Q: What is the target?

A: FliS, a flagellar secretion chaperone from a gammaproteobacterium. The site is a largely helical surface with hydrophobic patches, bordered by loops and acidic residues.

Q: Here is the target sequence: MNMTAATVAIDEYRSSGVLGDVERSDAHGLVNLLFKGAIDHMLAANGYIERKQKQEKAVRITKAIAILDGLRSSLNIVDGGEIAQNLDDLYDYMQRRLVVANADDDASIINEVMGLLREIQEAWNTMPYEARI

And here is the starting minibinder: PPKSPREALREFKEELVETVRKFKEAKEKGGKEGRRKAKKLLIKLLKLFKALFSYNEEVNEKAREKIEKLEEELKEEEQ

This is the structural model for those sequences.
Amino acid sequence: MNMTAATVAIDEYRSSGVLGDVERSDAHGLVNLLFKGAIDHMLAANGYIERKQKQEKAVRITKAIAILDGLRSSLNIVDGGEIAQNLDDLYDYMQRRLVVANADDDASIINEVMGLLREIQEAWNTMPYEARI
Amino acid sequence: PPKSPREALREFKEELVETVRKFKEAKEKGGKEGRRKAKKLLIKLLKLFKALFSYNEEVNEKAREKIEKLEEELKEEEQ
Repeated sequence: MNMTAATVAIDEYRSSGVLGDVERSDAHGLVNLLFKGAIDHMLAANGYIERKQKQEKAVRITKAIAILDGLRSSLNIVDGGEIAQNLDDLYDYMQRRLVVANADDDASIINEVMGLLREIQEAWNTMPYEARI
Repeated sequence: PPKSPREALREFKEELVETVRKFKEAKEKGGKEGRRKAKKLLIKLLKLFKALFSYNEEVNEKAREKIEKLEEELKEEEQ
């Protein structure tokens, strides 16, 4: 399976300069880079909302949405059963909320999405080293 | 009613974190039974990993190979 959307999201995050020249990571680590990247874009968007910089905010929200699309495209819905479907539904919800946050300049919605994503990240980081590929 | 985002998140966290907890518990218990249970739980974790992040075919192949090896070890232990 070729996960072009996830690759694009990783490259776009790196090209934004948020992570700099990060060394190649294992697949578990790449997921963490995607989580951190999306969160960093959302934090930046909140800052732009405070400064009333609508164009810069929209760019950051769009980048966060793109990272979520990469995470969604990396899911194996067919073989992953309910857990993969639940996570896809969560990412879809996050994307829809970010569209509203962008339209309404609503940092509280961005905070909601960041909270959900941080909880997903926390669970992901419980993975033992034996299962990290 | 449709599953709320918080409910979906709770179910995801419960499956992943509980499987990890059981895996660590089985490893600490040890013995033949503990090692067998830990291998079965590790297979489940590897399948969860594949379900949640199929970055490319190389990643999928590595996970598949590790699952196969563990399944062979479990089969040999039953003989």

How do they meet?

A: The binder's first helix runs along target Leu90, Ile120 and Ala123, while its second covers Ala27, Trp124 and Ile133. Every structure and outcome here is computed, with nothing measured. Each step mutates the reference, meaning the best binder so far.

Q: What does Leu46→Tyr + Asn60→Met + Lys66→Tyr do?

A: Predicted affinity decreases sharply. Tyr46 gains a hydrogen bond to the target's Glu130 backbone, but position 66 loses its own, and Met60 only grazes the target. Binder Phe53 and Tyr55 also leave target Leu30, suggesting disturbed packing farther away.

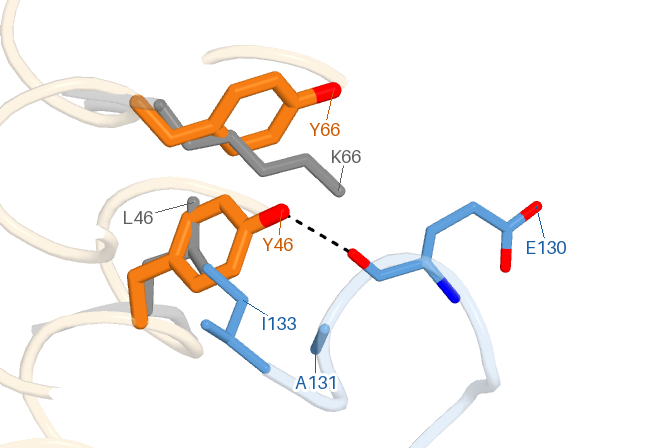
Leu46→Tyr and Lys66→Tyr near Glu130, Ala131 and Ile133, with old side chains gray, new ones orange and target residues blue. In every panel, a dashed line is a polar contact in that particular model; the discussion ignores those that don't recur across predictions.

Q: And Phe49→Lys + Phe53→Gln + Ser54→Gly?

A: This comes out behind in the prediction. Phe49 touches target Ala27, His28, Trp124 and Ile133, whereas lysine keeps only Ile133. Gln53 hydrogen-bonds to the target's Ala27 backbone but gives up Leu30. Gly54 preserves its backbone bond.

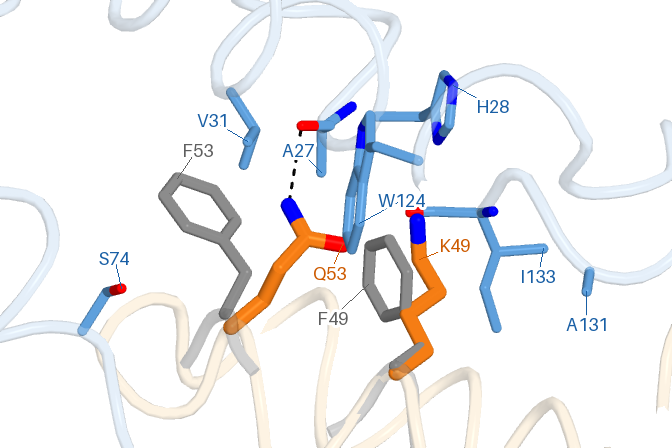
Phe53→Gln and Phe49→Lys beside target Ala27, Trp124 and Ile133.

Q: What about Val20→Ala + Ser54→Gly + Tyr55→Ala?

A: Predicted affinity is essentially unchanged. Ala20 loses target Pro128, and Ala55 drops the tyrosine's contacts around Ile10 and Leu30. The backbone bond to target Ser74 shifts from position 54 to 55, perhaps compensating.

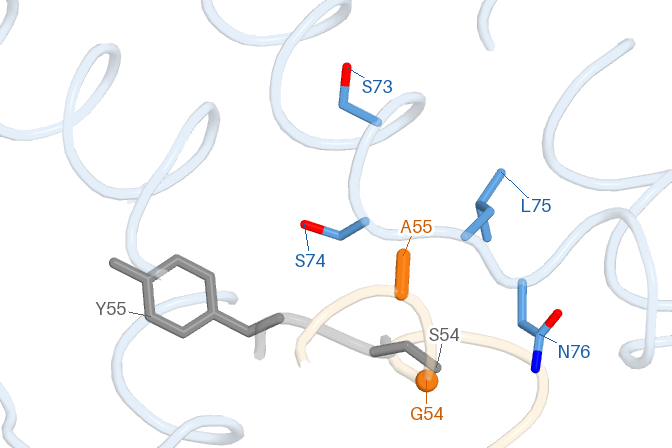
Tyr55→Ala and Ser54→Gly by target Ser74 and Asn76, with the old binder overlaid on the new pose.

Q: How does Arg6→Asn + Ala8→Tyr + Leu52→His fare?

A: It is expected to be a much weaker binder. Tyr8 adds a hydrogen bond to target Asp89, but Asn6 forfeits the salt bridge to Glu119. His52 puts a polar ring against target Leu75 and Trp124, probably a poor match.

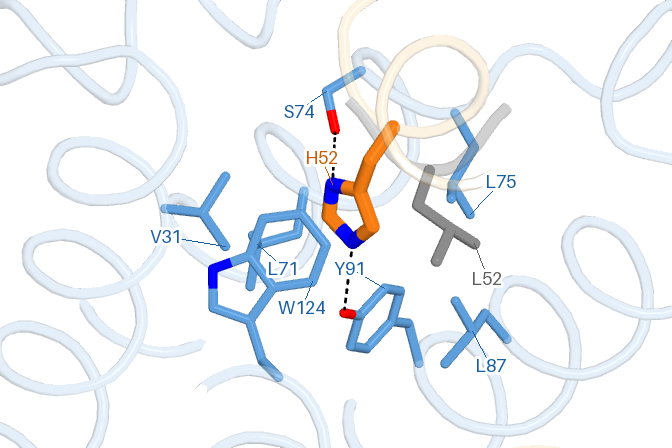
Leu52→His among target Val31, Leu75 and Trp124.

Q: And Phe23→Ala + Leu42→Ala + Leu52→Pro?

A: Predicted affinity drops steeply. Ala23 leaves target Pro128 and Glu130, Ala42 retains only Ala131, and Pro52 loses Leu75 and Trp124. Proline may also distort the binder's second helix.

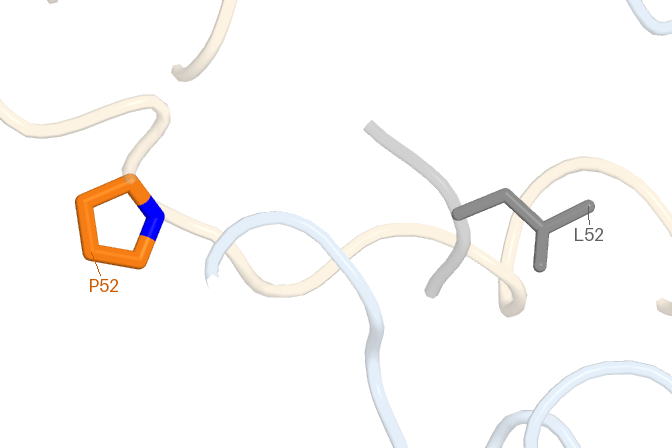
Leu52→Pro, with the old binder overlaid on the new pose and no target residue close enough to draw.

Q: What happens with Lys27→Ile + Leu45→Ala + Lys66→Arg?

A: The design falls far behind in the prediction. The complex cannot be modelled reliably, so its contacts are unknown. The mutations remove a salt bridge to target Glu130, replace another Glu130 partner and shrink the leucine covering Met127, Pro128 and Ala131.

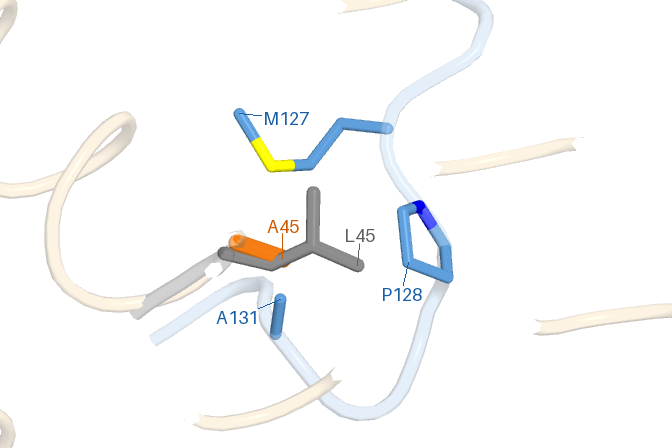
Leu45→Ala near target Met127, Pro128 and Ala131.

Q: How about Ala8→Leu + Lys24→Tyr + Leu52→Val?

A: Predicted affinity increases, and this becomes the reference. Leu8 extends to target Asp89 while keeping Asn86 and Leu90. Tyr24 rests against target Pro128, where lysine merely brushed Thr126. Val52 trades target Leu75 for Leu87 and retains Trp124. Better nonpolar packing is plausible, though no mutation can be credited alone.

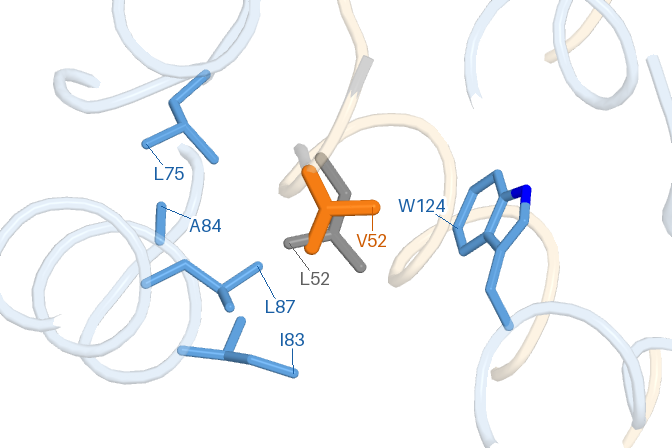
Leu52→Val among target Leu75, Leu87 and Trp124.

Q: What follows from Lys27→Val + Leu42→Glu + Glu57→Pro?

A: A weaker binder is expected. Val27 loses the salt bridge to target Glu130, and Glu42 sets a negative charge beside that same acid while losing Ala131, which probably makes matters worse. Position 57 stays clear of the target.

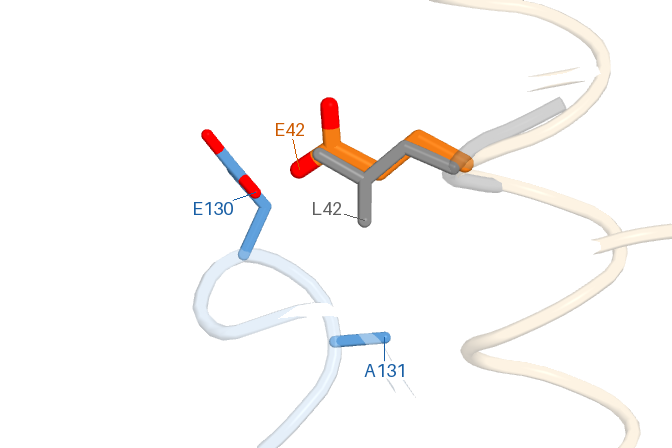
Leu42→Glu next to target Glu130 and Ala131.

Q: And Leu46→Met + Phe49→Met + Lys62→Val?

A: Predicted affinity decreases. Met49 keeps the phenylalanine's partners and adds target Met127, but Met46 and Val62 both lose Ile133. Binder Lys66 also loses its bond to Glu130, so the target's C-terminal loop seems less well held.

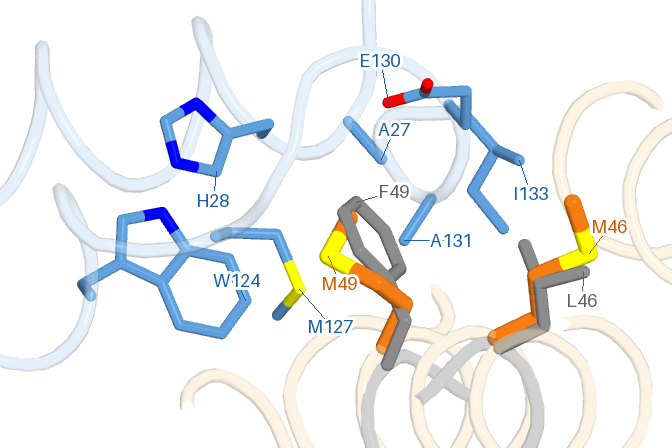
Phe49→Met and Leu46→Met around target Trp124, Ala131 and Ile133.

Q: What does Tyr24→Phe + Val52→Tyr + Lys62→Trp give?

A: It comes out well behind in the prediction, with no trustworthy placement on the target. Tyrosine may be too bulky for the valine's space between target Leu87 and Trp124, but the other mutations could contribute.

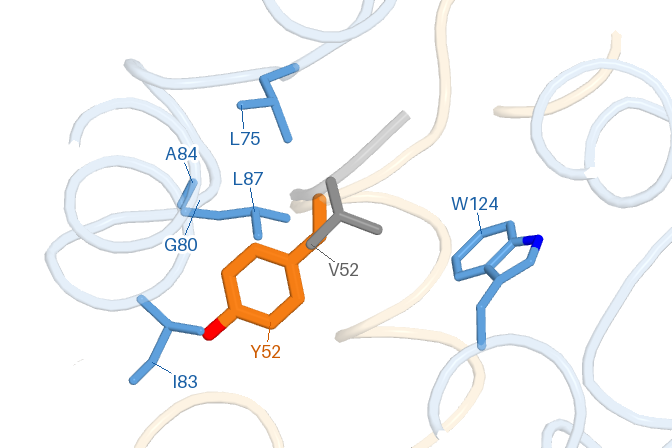
Val52→Tyr near target Ile83, Leu87 and Trp124.

Q: And Leu45→Thr + Leu48→Gln + Glu57→Asp?

A: There is a large decrease in predicted affinity. Thr45 loses target Met127 and Pro128, Gln48 leaves Ile83, and Asp57 makes no lasting contact. These polar replacements probably cover the hydrophobic surface poorly.

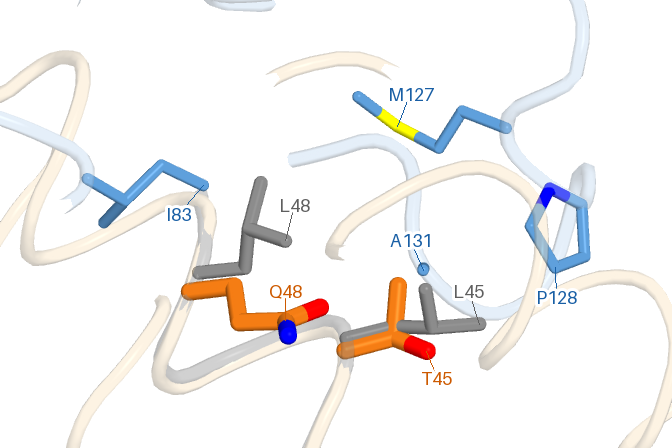
Leu45→Thr and Leu48→Gln by target Ile83, Met127 and Pro128.

Q: How does Tyr24→Phe + Phe49→Glu + Ser54→Val compare?

A: It trails the reference in the prediction. Phe24 keeps target Pro128, and Val54 keeps a backbone bond to Ser74. Glu49 hydrogen-bonds to the target's His28 and Ile133 backbones but loses Ala27, and burying its charge may cost more than those bonds return.

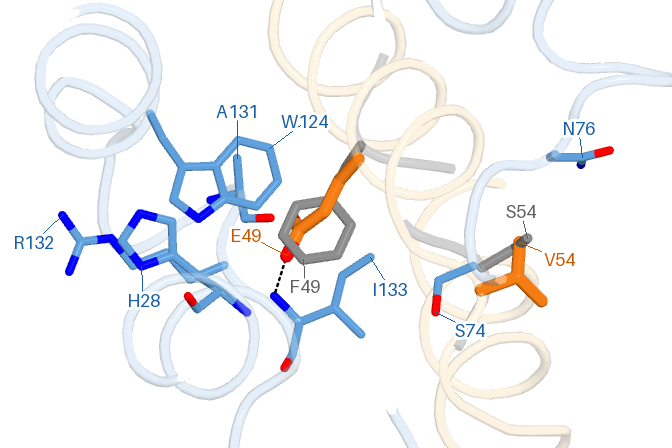
Phe49→Glu and Ser54→Val with target His28, Ser74, Trp124 and Ile133.

Q: What about Leu8→Val + Phe12→Ile + Lys66→Thr?

A: Binding is expected to be far weaker. Val8 loses target Asp89 and Leu90, Ile12 no longer reaches Ile120 or Ala123, and Thr66 drops the bond to Glu130. The smaller side chains seem to fall short.

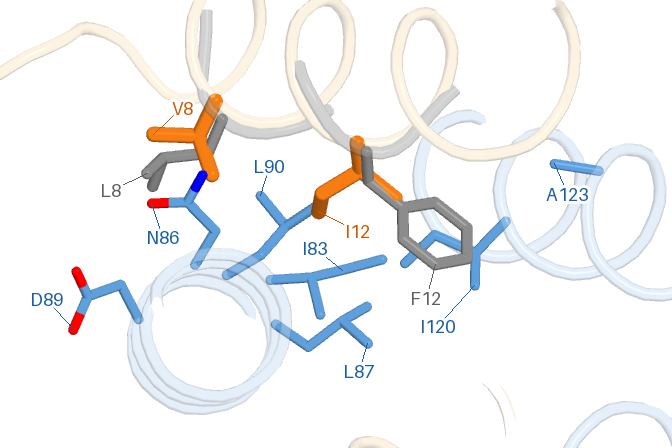
Phe12→Ile and Leu8→Val near target Leu87, Leu90 and Ile120.

Q: And Lys50→Ile + Ser54→Gly + Tyr55→Asn?

A: This comes out ahead in the prediction and becomes the reference. Ile50 settles against target Asn76, which lysine only skimmed. Gly54 bonds through its backbone to target Ser74 and Asn76, while Asn55 exchanges the tyrosine's nonpolar contacts for bonds to the Ser73 and Ser74 backbones. Gly54 appeared earlier without a predicted gain, so the combination probably matters.

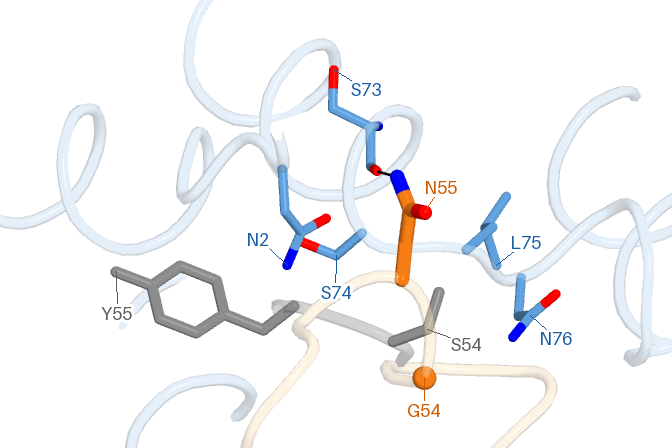
Tyr55→Asn and Ser54→Gly along target Ser73, Ser74 and Asn76, with the old binder overlaid on the new pose.

Q: What does Val20→Ala + Phe53→Glu + Asn56→Asp do?

A: Predicted affinity falls a long way. Ala20 keeps its partners and Asp56 touches target Met1, but Glu53 loses Ala6, Leu30 and Ser74. Binder Gly54 also loses its bond to Ser74, which may loosen the loop.

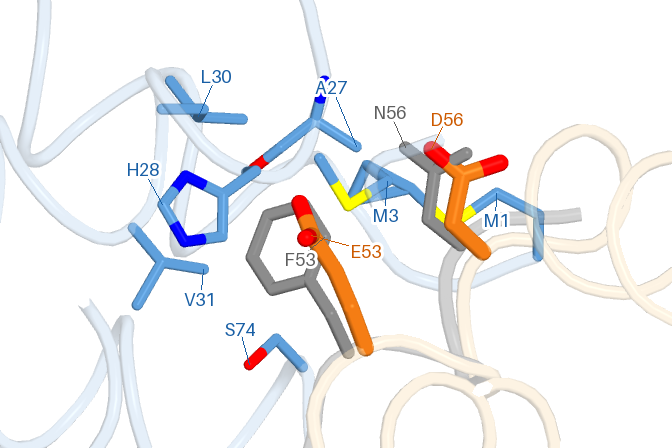
Phe53→Glu and Asn56→Asp near target Met1, Ala27 and Leu30.

Q: And Phe49→Lys + Phe53→Glu + Asn60→Leu?

A: It is about level in the prediction, so the reference stays. Lys49 and Glu53 both touch target Trp124 but shed several of the phenylalanines' contacts, and Leu60 only brushes the target. The contacts do not explain the tie. The opposite charges, a helical turn apart, might stabilize each other.

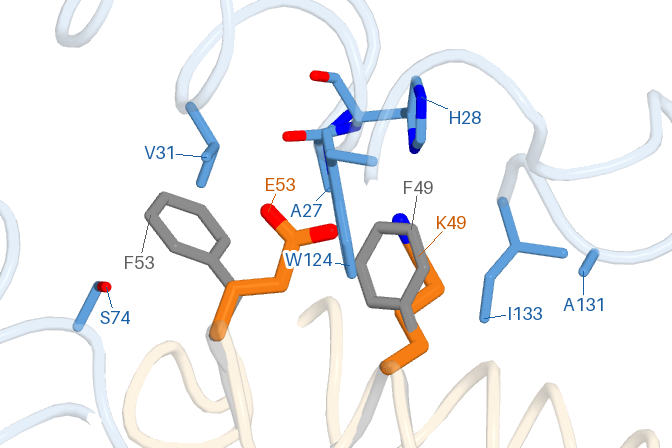
Phe49→Lys and Phe53→Glu beside target Ala27, Val31 and Trp124.

Q: Which design is best overall?

A: The one carrying Ala8→Leu + Lys24→Tyr + Lys50→Ile + Leu52→Val + Ser54→Gly + Tyr55→Asn. It is expected to be a stronger binder than the start, and its interface is modelled with confidence.

Its sequence is: PPKSPRELLREFKEELVETVRKFYEAKEKGGKEGRRKAKKLLIKLLKLFIAVFGNNEEVNEKAREKIEKLEEELKEEEQ

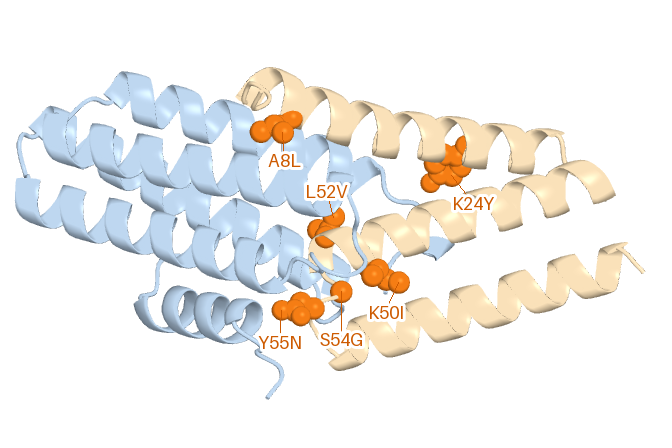
The final complex, with the target pale blue, the binder pale orange and side chains that differ from the start as orange spheres.

Q: What does this target want from a binder?

A: The predictions favor broad hydrophobic coverage, although grouped mutations make each assignment an inference. On the binder's first helix, that means Leu8 against target Leu90, Phe12 against Leu87 and Ile120, and aromatics at 23 and 24 over Pro128. On the second, it means leucines at 42, 45 and 46 along the target's C-terminal loop, Leu48 on Ile83 and a compact nonpolar residue at 52 beside Trp124. Phenylalanines suit 49 and 53, though a lysine and glutamate pair there is tolerated in one combination.

At the edges, the predictions favor binder Arg6 near target Glu119, Lys27 and Lys66 near Glu130, and Ile50 with a Gly54–Asn55 loop that follows the target backbone from Ser73 to Asn76. They disfavor shrinking the central hydrophobic side chains, placing an acid beside target Glu130, and putting histidine, proline or tyrosine at binder position 52.